# Editing a nanobody against a bacterial glutamine amidotransferase

The target is a bacterial class I glutamine amidotransferase: MNPAPFLILETGRPVPSLRRYGRFPHWIRVAAGLEEHETVVVDVEHGGALPDPHGFAGVLVTGSAAFVTDHAEWSERSAAWLRQTAHDDLPVFGICYGHQLLAHALGGEVAYNPAGRESGTIELELQPQAAQDPLFQGLPQHFAAHATHLQTVLRAPDGAEVLARSPLDGCHAFRWGRQAWGVQFHPEFATHHMRGYVRARADCIGRHGGCARSIERAVSAAPLARQLLRRFVRQARLSSAQPVAKQG

The starting binder is a 125-residue nanobody: QVQLVESGGGLVQTGGSLRLSCAASGRTFSRYNMGWFRQAPGKEREFVSSIMKDGGITFYANSVKGRFTISRDNAKNTVYLQMNSLKAEDTAVYYCAAVELGSDFYDPPEGYDYWGQGTQVTVSS

Modelled complex:
Amino acid sequence: MNPAPFLILETGRPVPSLRRYGRFPHWIRVAAGLEEHETVVVDVEHGGALPDPHGFAGVLVTGSAAFVTDHAEWSERSAAWLRQTAHDDLPVFGICYGHQLLAHALGGEVAYNPAGRESGTIELELQPQAAQDPLFQGLPQHFAAHATHLQTVLRAPDGAEVLARSPLDGCHAFRWGRQAWGVQFHPEFATHHMRGYVRARADCIGRHGGCARSIERAVSAAPLARQLLRRFVRQARLSSAQPVAKQG
Amino acid sequence: QVQLVESGGGLVQTGGSLRLSCAASGRTFSRYNMGWFRQAPGKEREFVSSIMKDGGITFYANSVKGRFTISRDNAKNTVYLQMNSLKAEDTAVYYCAAVELGSDFYDPPEGYDYWGQGTQVTVSS
Repeated sequence: MNPAPFLILETGRPVPSLRRYGRFPHWIRVAAGLEEHETVVVDVEHGGALPDPHGFAGVLVTGSAAFVTDHAEWSERSAAWLRQTAHDDLPVFGICYGHQLLAHALGGEVAYNPAGRESGTIELELQPQAAQDPLFQGLPQHFAAHATHLQTVLRAPDGAEVLARSPLDGCHAFRWGRQAWGVQFHPEFATHHMRGYVRARADCIGRHGGCARSIERAVSAAPLARQLLRRFVRQARLSSAQPVAKQG
Repeated sequence: QVQLVESGGGLVQTGGSLRLSCAASGRTFSRYNMGWFRQAPGKEREFVSSIMKDGGITFYANSVKGRFTISRDNAKNTVYLQMNSLKAEDTAVYYCAAVELGSDFYDPPEGYDYWGQGTQVTVSS
């Protein structure tokens, strides 16, 4: 019996200087402990067709340099698809752009972050409701994560539970329903990915009041944030093995 | 497609002010993120300012922050750059640029699809 694969919606590419390390689906597979044959990748930005989600154990949505607020045609099609997927109670995990896209799909509000660009290895603070969340339970109240983003979820969707925040971003993680998660940070980043992003964005960081050299020096491992991807895979497989019965 | 035409350039003394305009035609202006760039002789084109299509979010190069103000009027299909406290280093050809689908590195010229012909700003002592 072959377990159902995970679907990865690819919404963008890493900065060019990190291309030698592969693309976001590869970074996700490494962090999540998934083999290539255990995933199906759809490049939604470049015309990939959105499949029926019900054949997959779960859905992951990558980051992107694109802006959700630009309402690109491929982005709006993906949002409508994600809305239905989440309402059907399929496991979803959105990362950075994917977090924002999921929030937008479910009626939340995405905008440019009033606090500016957040970059580097930052400290997350778990909210009280995270103690009962299937992915976040048992994590310490404070832990490190890698972030690189200019936009934010200003308001989580109605009915969502906000699970984490940072000093610069009040909705760093949320869950909607039983198993639709979004995280603003990058659990798929290793330290060399985060340093590469700080270097690639150094001019933008400076224009938003940051110091790229200091941020790069402060980059450190974020193993607990990275662990969330393995937790999602495990949770999605358990849910897939014990599906809720549907009325025909 | 969108066409962009800059105007308002000219000769001005140090400490003076100019207001640049960029008129857009062809496609719905409100769908575009807009930017201003400048190029001095012998230098590469550099970012000056940008304004997002949602109208409330602006970005500025450090060299112009506090002196320049970008704004847009969607009803007139126009983006403006108010330039105050001008310095000799502000002398350049100023270009208007547009892109429908932006990127989180809005600074590079490669992120913009449409460009105007430029308008000369010369700041003399």

This nanobody begins without a reliable docked position. All structures and effects on binding here are a model's informed guesses, not measurements. Each design edits the incumbent, the best design so far, and numbering runs sequentially along each chain.

## 1. M52K and T58K

Both edits put lysine into CDR2, where neither old residue has assignable contacts. Predicted binding falls below the incumbent's. The variant also lacks a settled pose, so contacts offer no explanation, and the starting design stays.

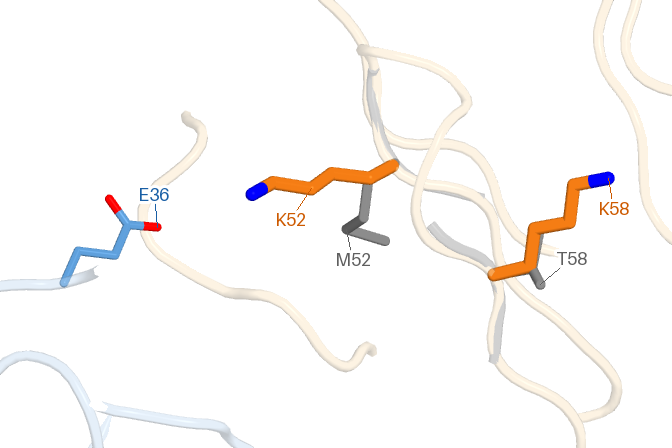
M52K and T58K near target E36, with the old binder laid onto the new pose, old side chains gray, new ones orange and target residues blue. Here and below, any dashes link polar atoms that lie close in one sampled model; the description keeps to bonds found in a majority of the models.

## 2. N33D and P108D

N33 in CDR1 and P108 in CDR3, neither with known contacts, become aspartate. With these introduced, predicted affinity rises sharply, and this design becomes the incumbent. A pose emerges, but D33 lies near the like-charged target D70 and D108 makes no steady contact. These contacts do not explain the gain, and neither edit can be credited alone.

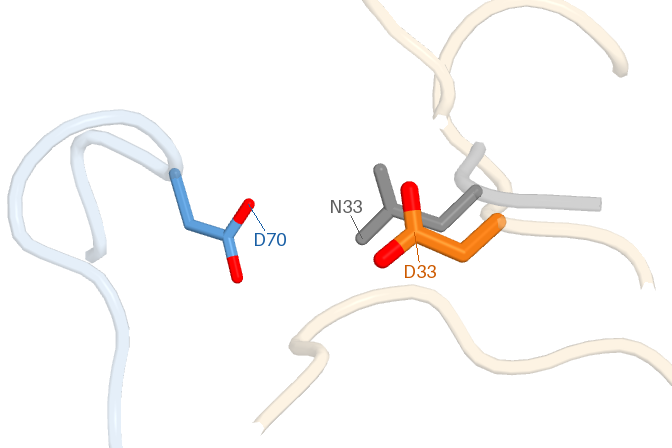
N33D with target D70.

## 3. K53I

K53 in CDR2 forms a salt bridge with target D70. Isoleucine here gives a much worse predicted binder, and the incumbent stays. The pose becomes uncertain, probably because this acidic patch loses its positive partner.

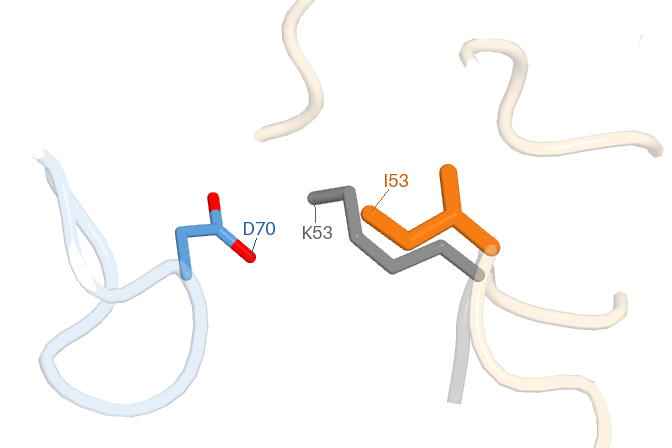
K53I with target D70.

## 4. Y106F

Y106 in CDR3 rests against target L150 and C204 and hydrogen-bonds to H208. Under Y106F, the modelled interface is about as strong as before, so the edit is not kept. F106 preserves both packing contacts, although binder D107 stops leaning on target R207. The hydroxyl appears dispensable.

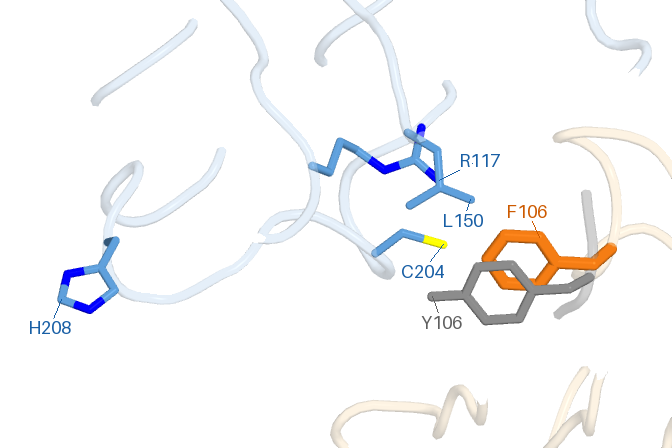
Y106F with target R117, L150, C204 and H208.

## 5. D104L and D107N

In CDR3, D104 forms a salt bridge with target R117, packs against A65, and hydrogen-bonds through its backbone to A65, R117 and R201. D107 pairs with target R201 and R207 and touches C204. For this variant, predicted binding deteriorates badly, and the incumbent stands. No dependable pose remains, plausibly because two charges facing arginines vanish together.

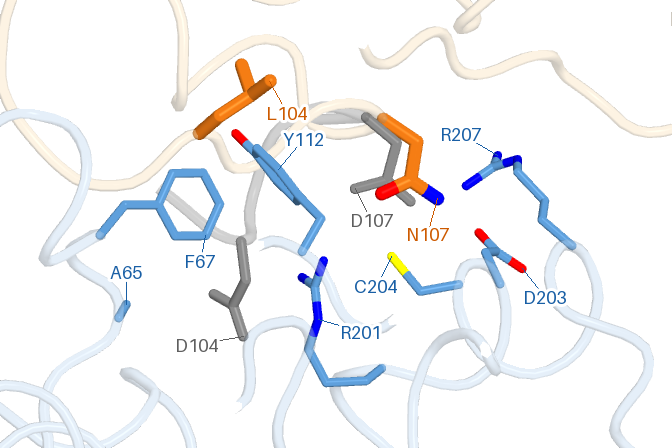
D104L and D107N laid onto the earlier pose, with target A65, R201 and R207.

## 6. F105Y, Y106L and D107N

F105 nestles against target V15, A65 and R201, while its CDR3 neighbors Y106 and D107 reach the helix carrying C204. The computed consequence is greatly weakened binding, so none is kept. The pose is lost; an added hydroxyl, a missing ring or a neutralized charge could each contribute.

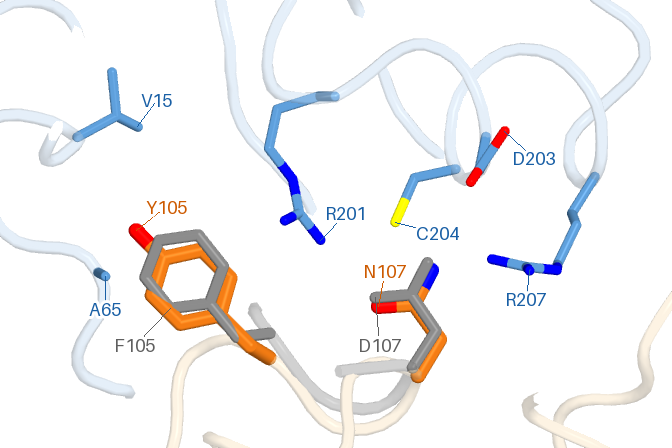
F105Y and D107N laid onto the earlier pose, with target V15, A65, R201 and R207.

## 7. E100N

E100 in CDR3 only grazes target D70. The prediction for E100N is a large loss relative to the incumbent, which stays. The model can no longer place the binder. So faint a contact does not explain this; E100 may help shape the loop.

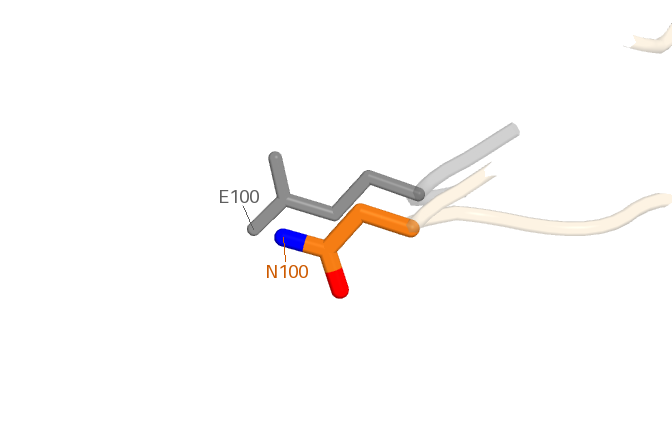
E100N, with no target residue close enough to draw.

## 8. D54N and E100Q

D54 in CDR2 brushes target T69, as E100 does D70. With both acids turned into amides, predicted affinity falls, and the pair is dropped. N54 gains hydrogen bonds to T69, including its backbone, and Q100 still skims D70. However, binder D107 now approaches target D203, and that repulsion, or losing E100's charge, may outweigh the new bonds.

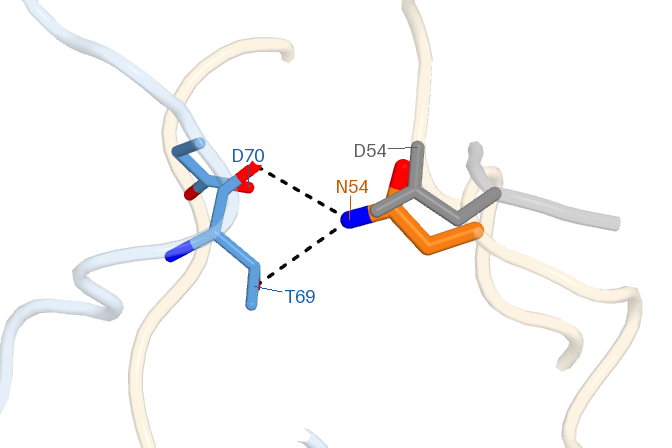
D54N with target T69 and D70.

## 9. D104G

This edit removes the side chain that pairs with target R117 and lies against A65. The result is a far worse predicted binder with no clear pose, and the incumbent remains. Glycine can still make backbone hydrogen bonds, so the missing side chain or added flexibility is the likely cause.

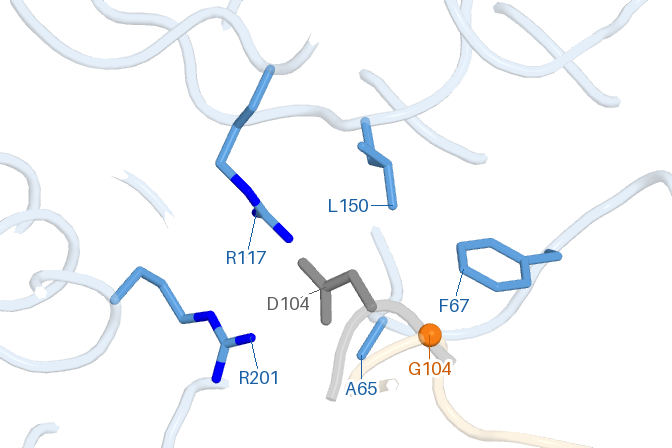
D104G laid onto the earlier pose, with target A65, R117 and R201.

## 10. I57L, Y106W and D107E

I57 in CDR2 leans on target Y112, Y106 on L150 and C204, and D107 pairs with R201 and R207. Under these edits, the modelled interface becomes much weaker, and all are discarded. The pose dissolves although each residue keeps its chemical class, suggesting that shape or reach matters somewhere among them.

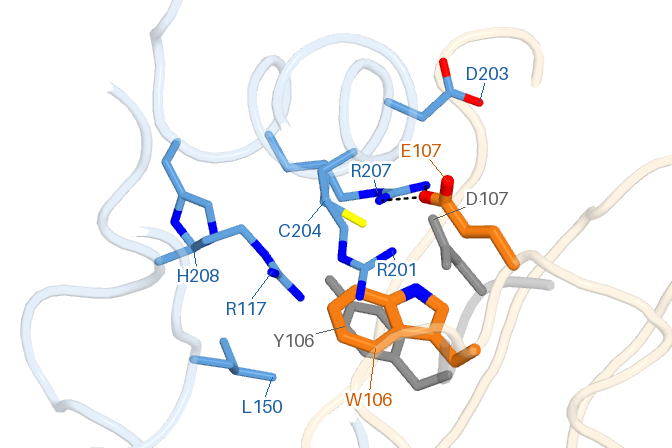
Y106W and D107E with target L150, R201, C204 and R207.

## 11. G102L

G102 in CDR3 hydrogen-bonds through its backbone to target D70. With leucine here, binding probably deteriorates severely, leaving the incumbent in place. Docking becomes uncertain, perhaps because a branched side chain crowds the loop in this arrangement.

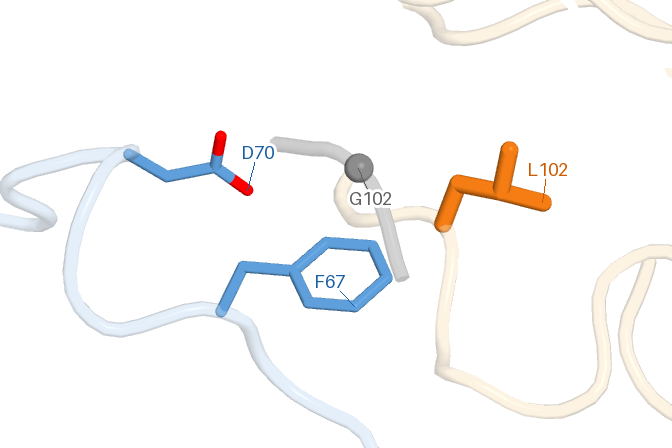
G102L with target F67 and D70.

## 12. D54N, F59L and Y106Q

D54 lightly touches target T69, F59 in CDR2 sits against Y112, L150 and H208, and Y106 shares the last two partners. The predicted consequence is drastically weakened binding, and the incumbent stays. No pose holds. Removing two rings around L150 is a plausible cause, though no edit is isolated.

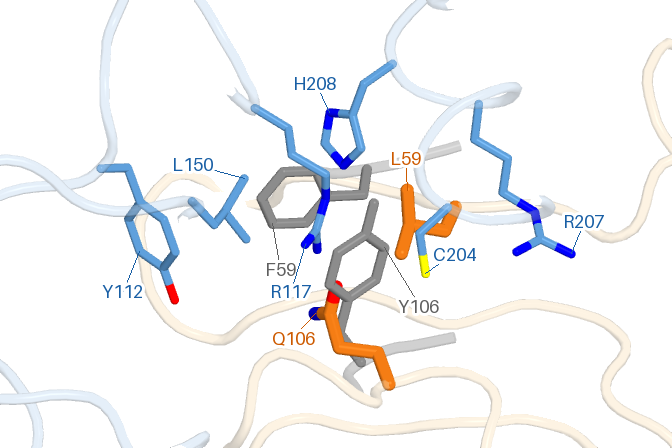
F59L and Y106Q with target Y112, L150, C204 and H208.

## 13. M52K, G102M and Y106F

M52 rests on target Y112, G102 bonds to D70, and Y106 contacts L150, C204 and H208. The prediction is a gain over the incumbent, so all three edits carry forward.

The pose shifts. K52 takes over the D70 salt bridge from K53, M102 just reaches target F67 and D70, and F106 packs only against C204. Binder L101 now meets D70, and framework N62 hydrogen-bonds to the backbone of target D203. Binder D33 leaves D70, and F47 leaves target R207. The gain may come from this overall reseating and cannot be assigned to one edit.

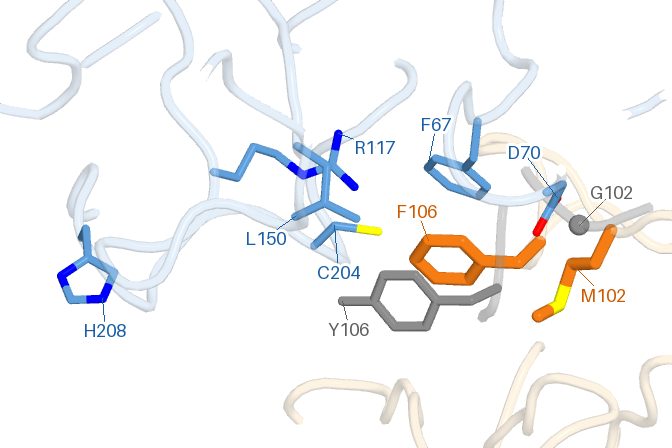
Y106F and G102M with target F67, D70, L150 and C204.

## 14. L101F

L101 in CDR3 lies against target D70. With phenylalanine introduced, predicted affinity rises, making this the incumbent. F101 covers both D70 and A72, and the broader packing probably accounts for the gain, even though binder D33 again sits near D70.

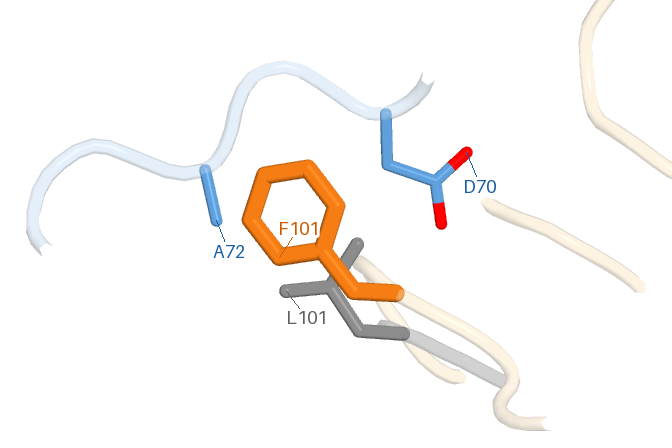
L101F with target D70 and A72.

## 15. T58V, S103G and D104N

T58 grazes target R207 and S103 presses against A65. D104 pairs with R117, packs against A65 and F67, and makes backbone hydrogen bonds to A65 and R201. These edits give a much worse predicted binder and are dropped. The pose is lost, as with every D104 replacement tried, which points toward that aspartate without clearing the other edits.

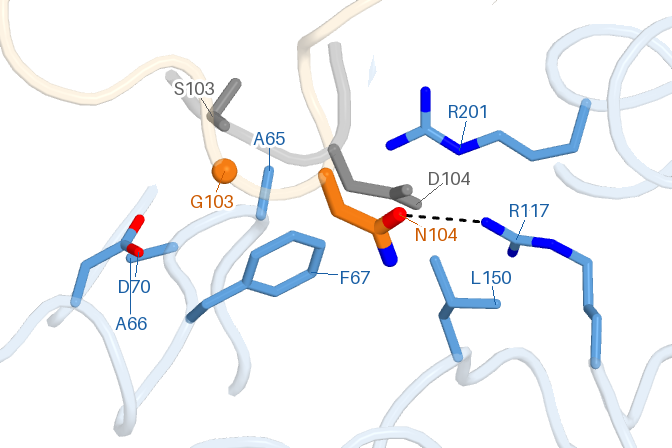
D104N and S103G with target A65, F67, R117 and R201.

## 16. I57V and F101K

I57 contacts target Y112, and F101 covers D70 and A72. Under these edits, the modelled interface becomes far weaker, and the incumbent stays. V57 still meets Y112, but K101 hardly reaches D70 or A72 and forms no salt bridge. Binder D107 gains contact with target C204 but nears D203, which N62 no longer packs against. Lost ring packing is a likely contributor.

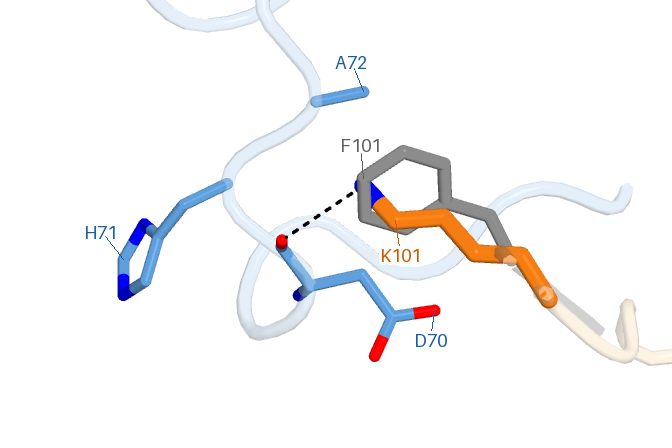
F101K with target D70, H71 and A72.

## What the target wants

The best overall is design 14, carrying N33D, M52K, L101F, G102M, Y106F and P108D: QVQLVESGGGLVQTGGSLRLSCAASGRTFSRYDMGWFRQAPGKEREFVSSIKKDGGITFYANSVKGRFTISRDNAKNTVYLQMNSLKAEDTAVYYCAAVEFMSDFFDDPEGYDYWGQGTQVTVSS

Its modelled interface is confident, and its predicted binding far exceeds the start's.

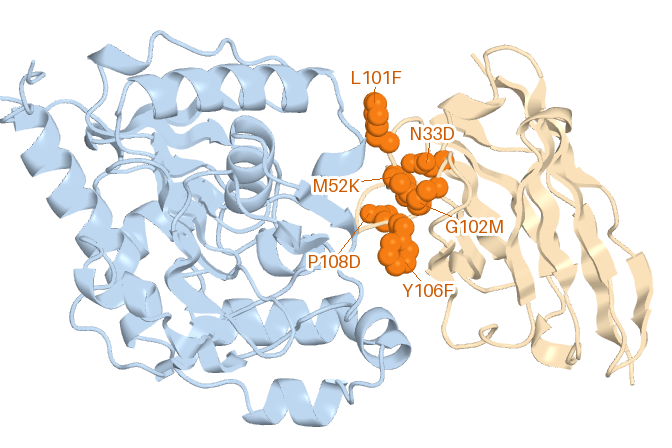
The final complex, with the target pale blue, the binder pale orange and side chains that differ from the start as orange spheres.

The predictions favor a CDR3 that alternates rings and acids. Binder D104 pairs with target R117 and bonds to the backbone of A65, while D107 pairs with R201. F101 covers target D70 and A72, F105 lies on P14, V15, P16 and A65, and F106 meets C204. From CDR2, they favor a lysine reaching target D70, finally K52, and hydrophobic I57 and F59 against target Y112 and L150.

They disfavor replacing binder D104 or E100, or placing leucine at 102 in the earlier pose. Changing D107 or removing the rings at 59, 101 or 106 also looks risky, though the evidence comes from combined edits. Charge alone is an incomplete guide: the favored design tolerates binder D33 near target D70 and binder K65 near target R207.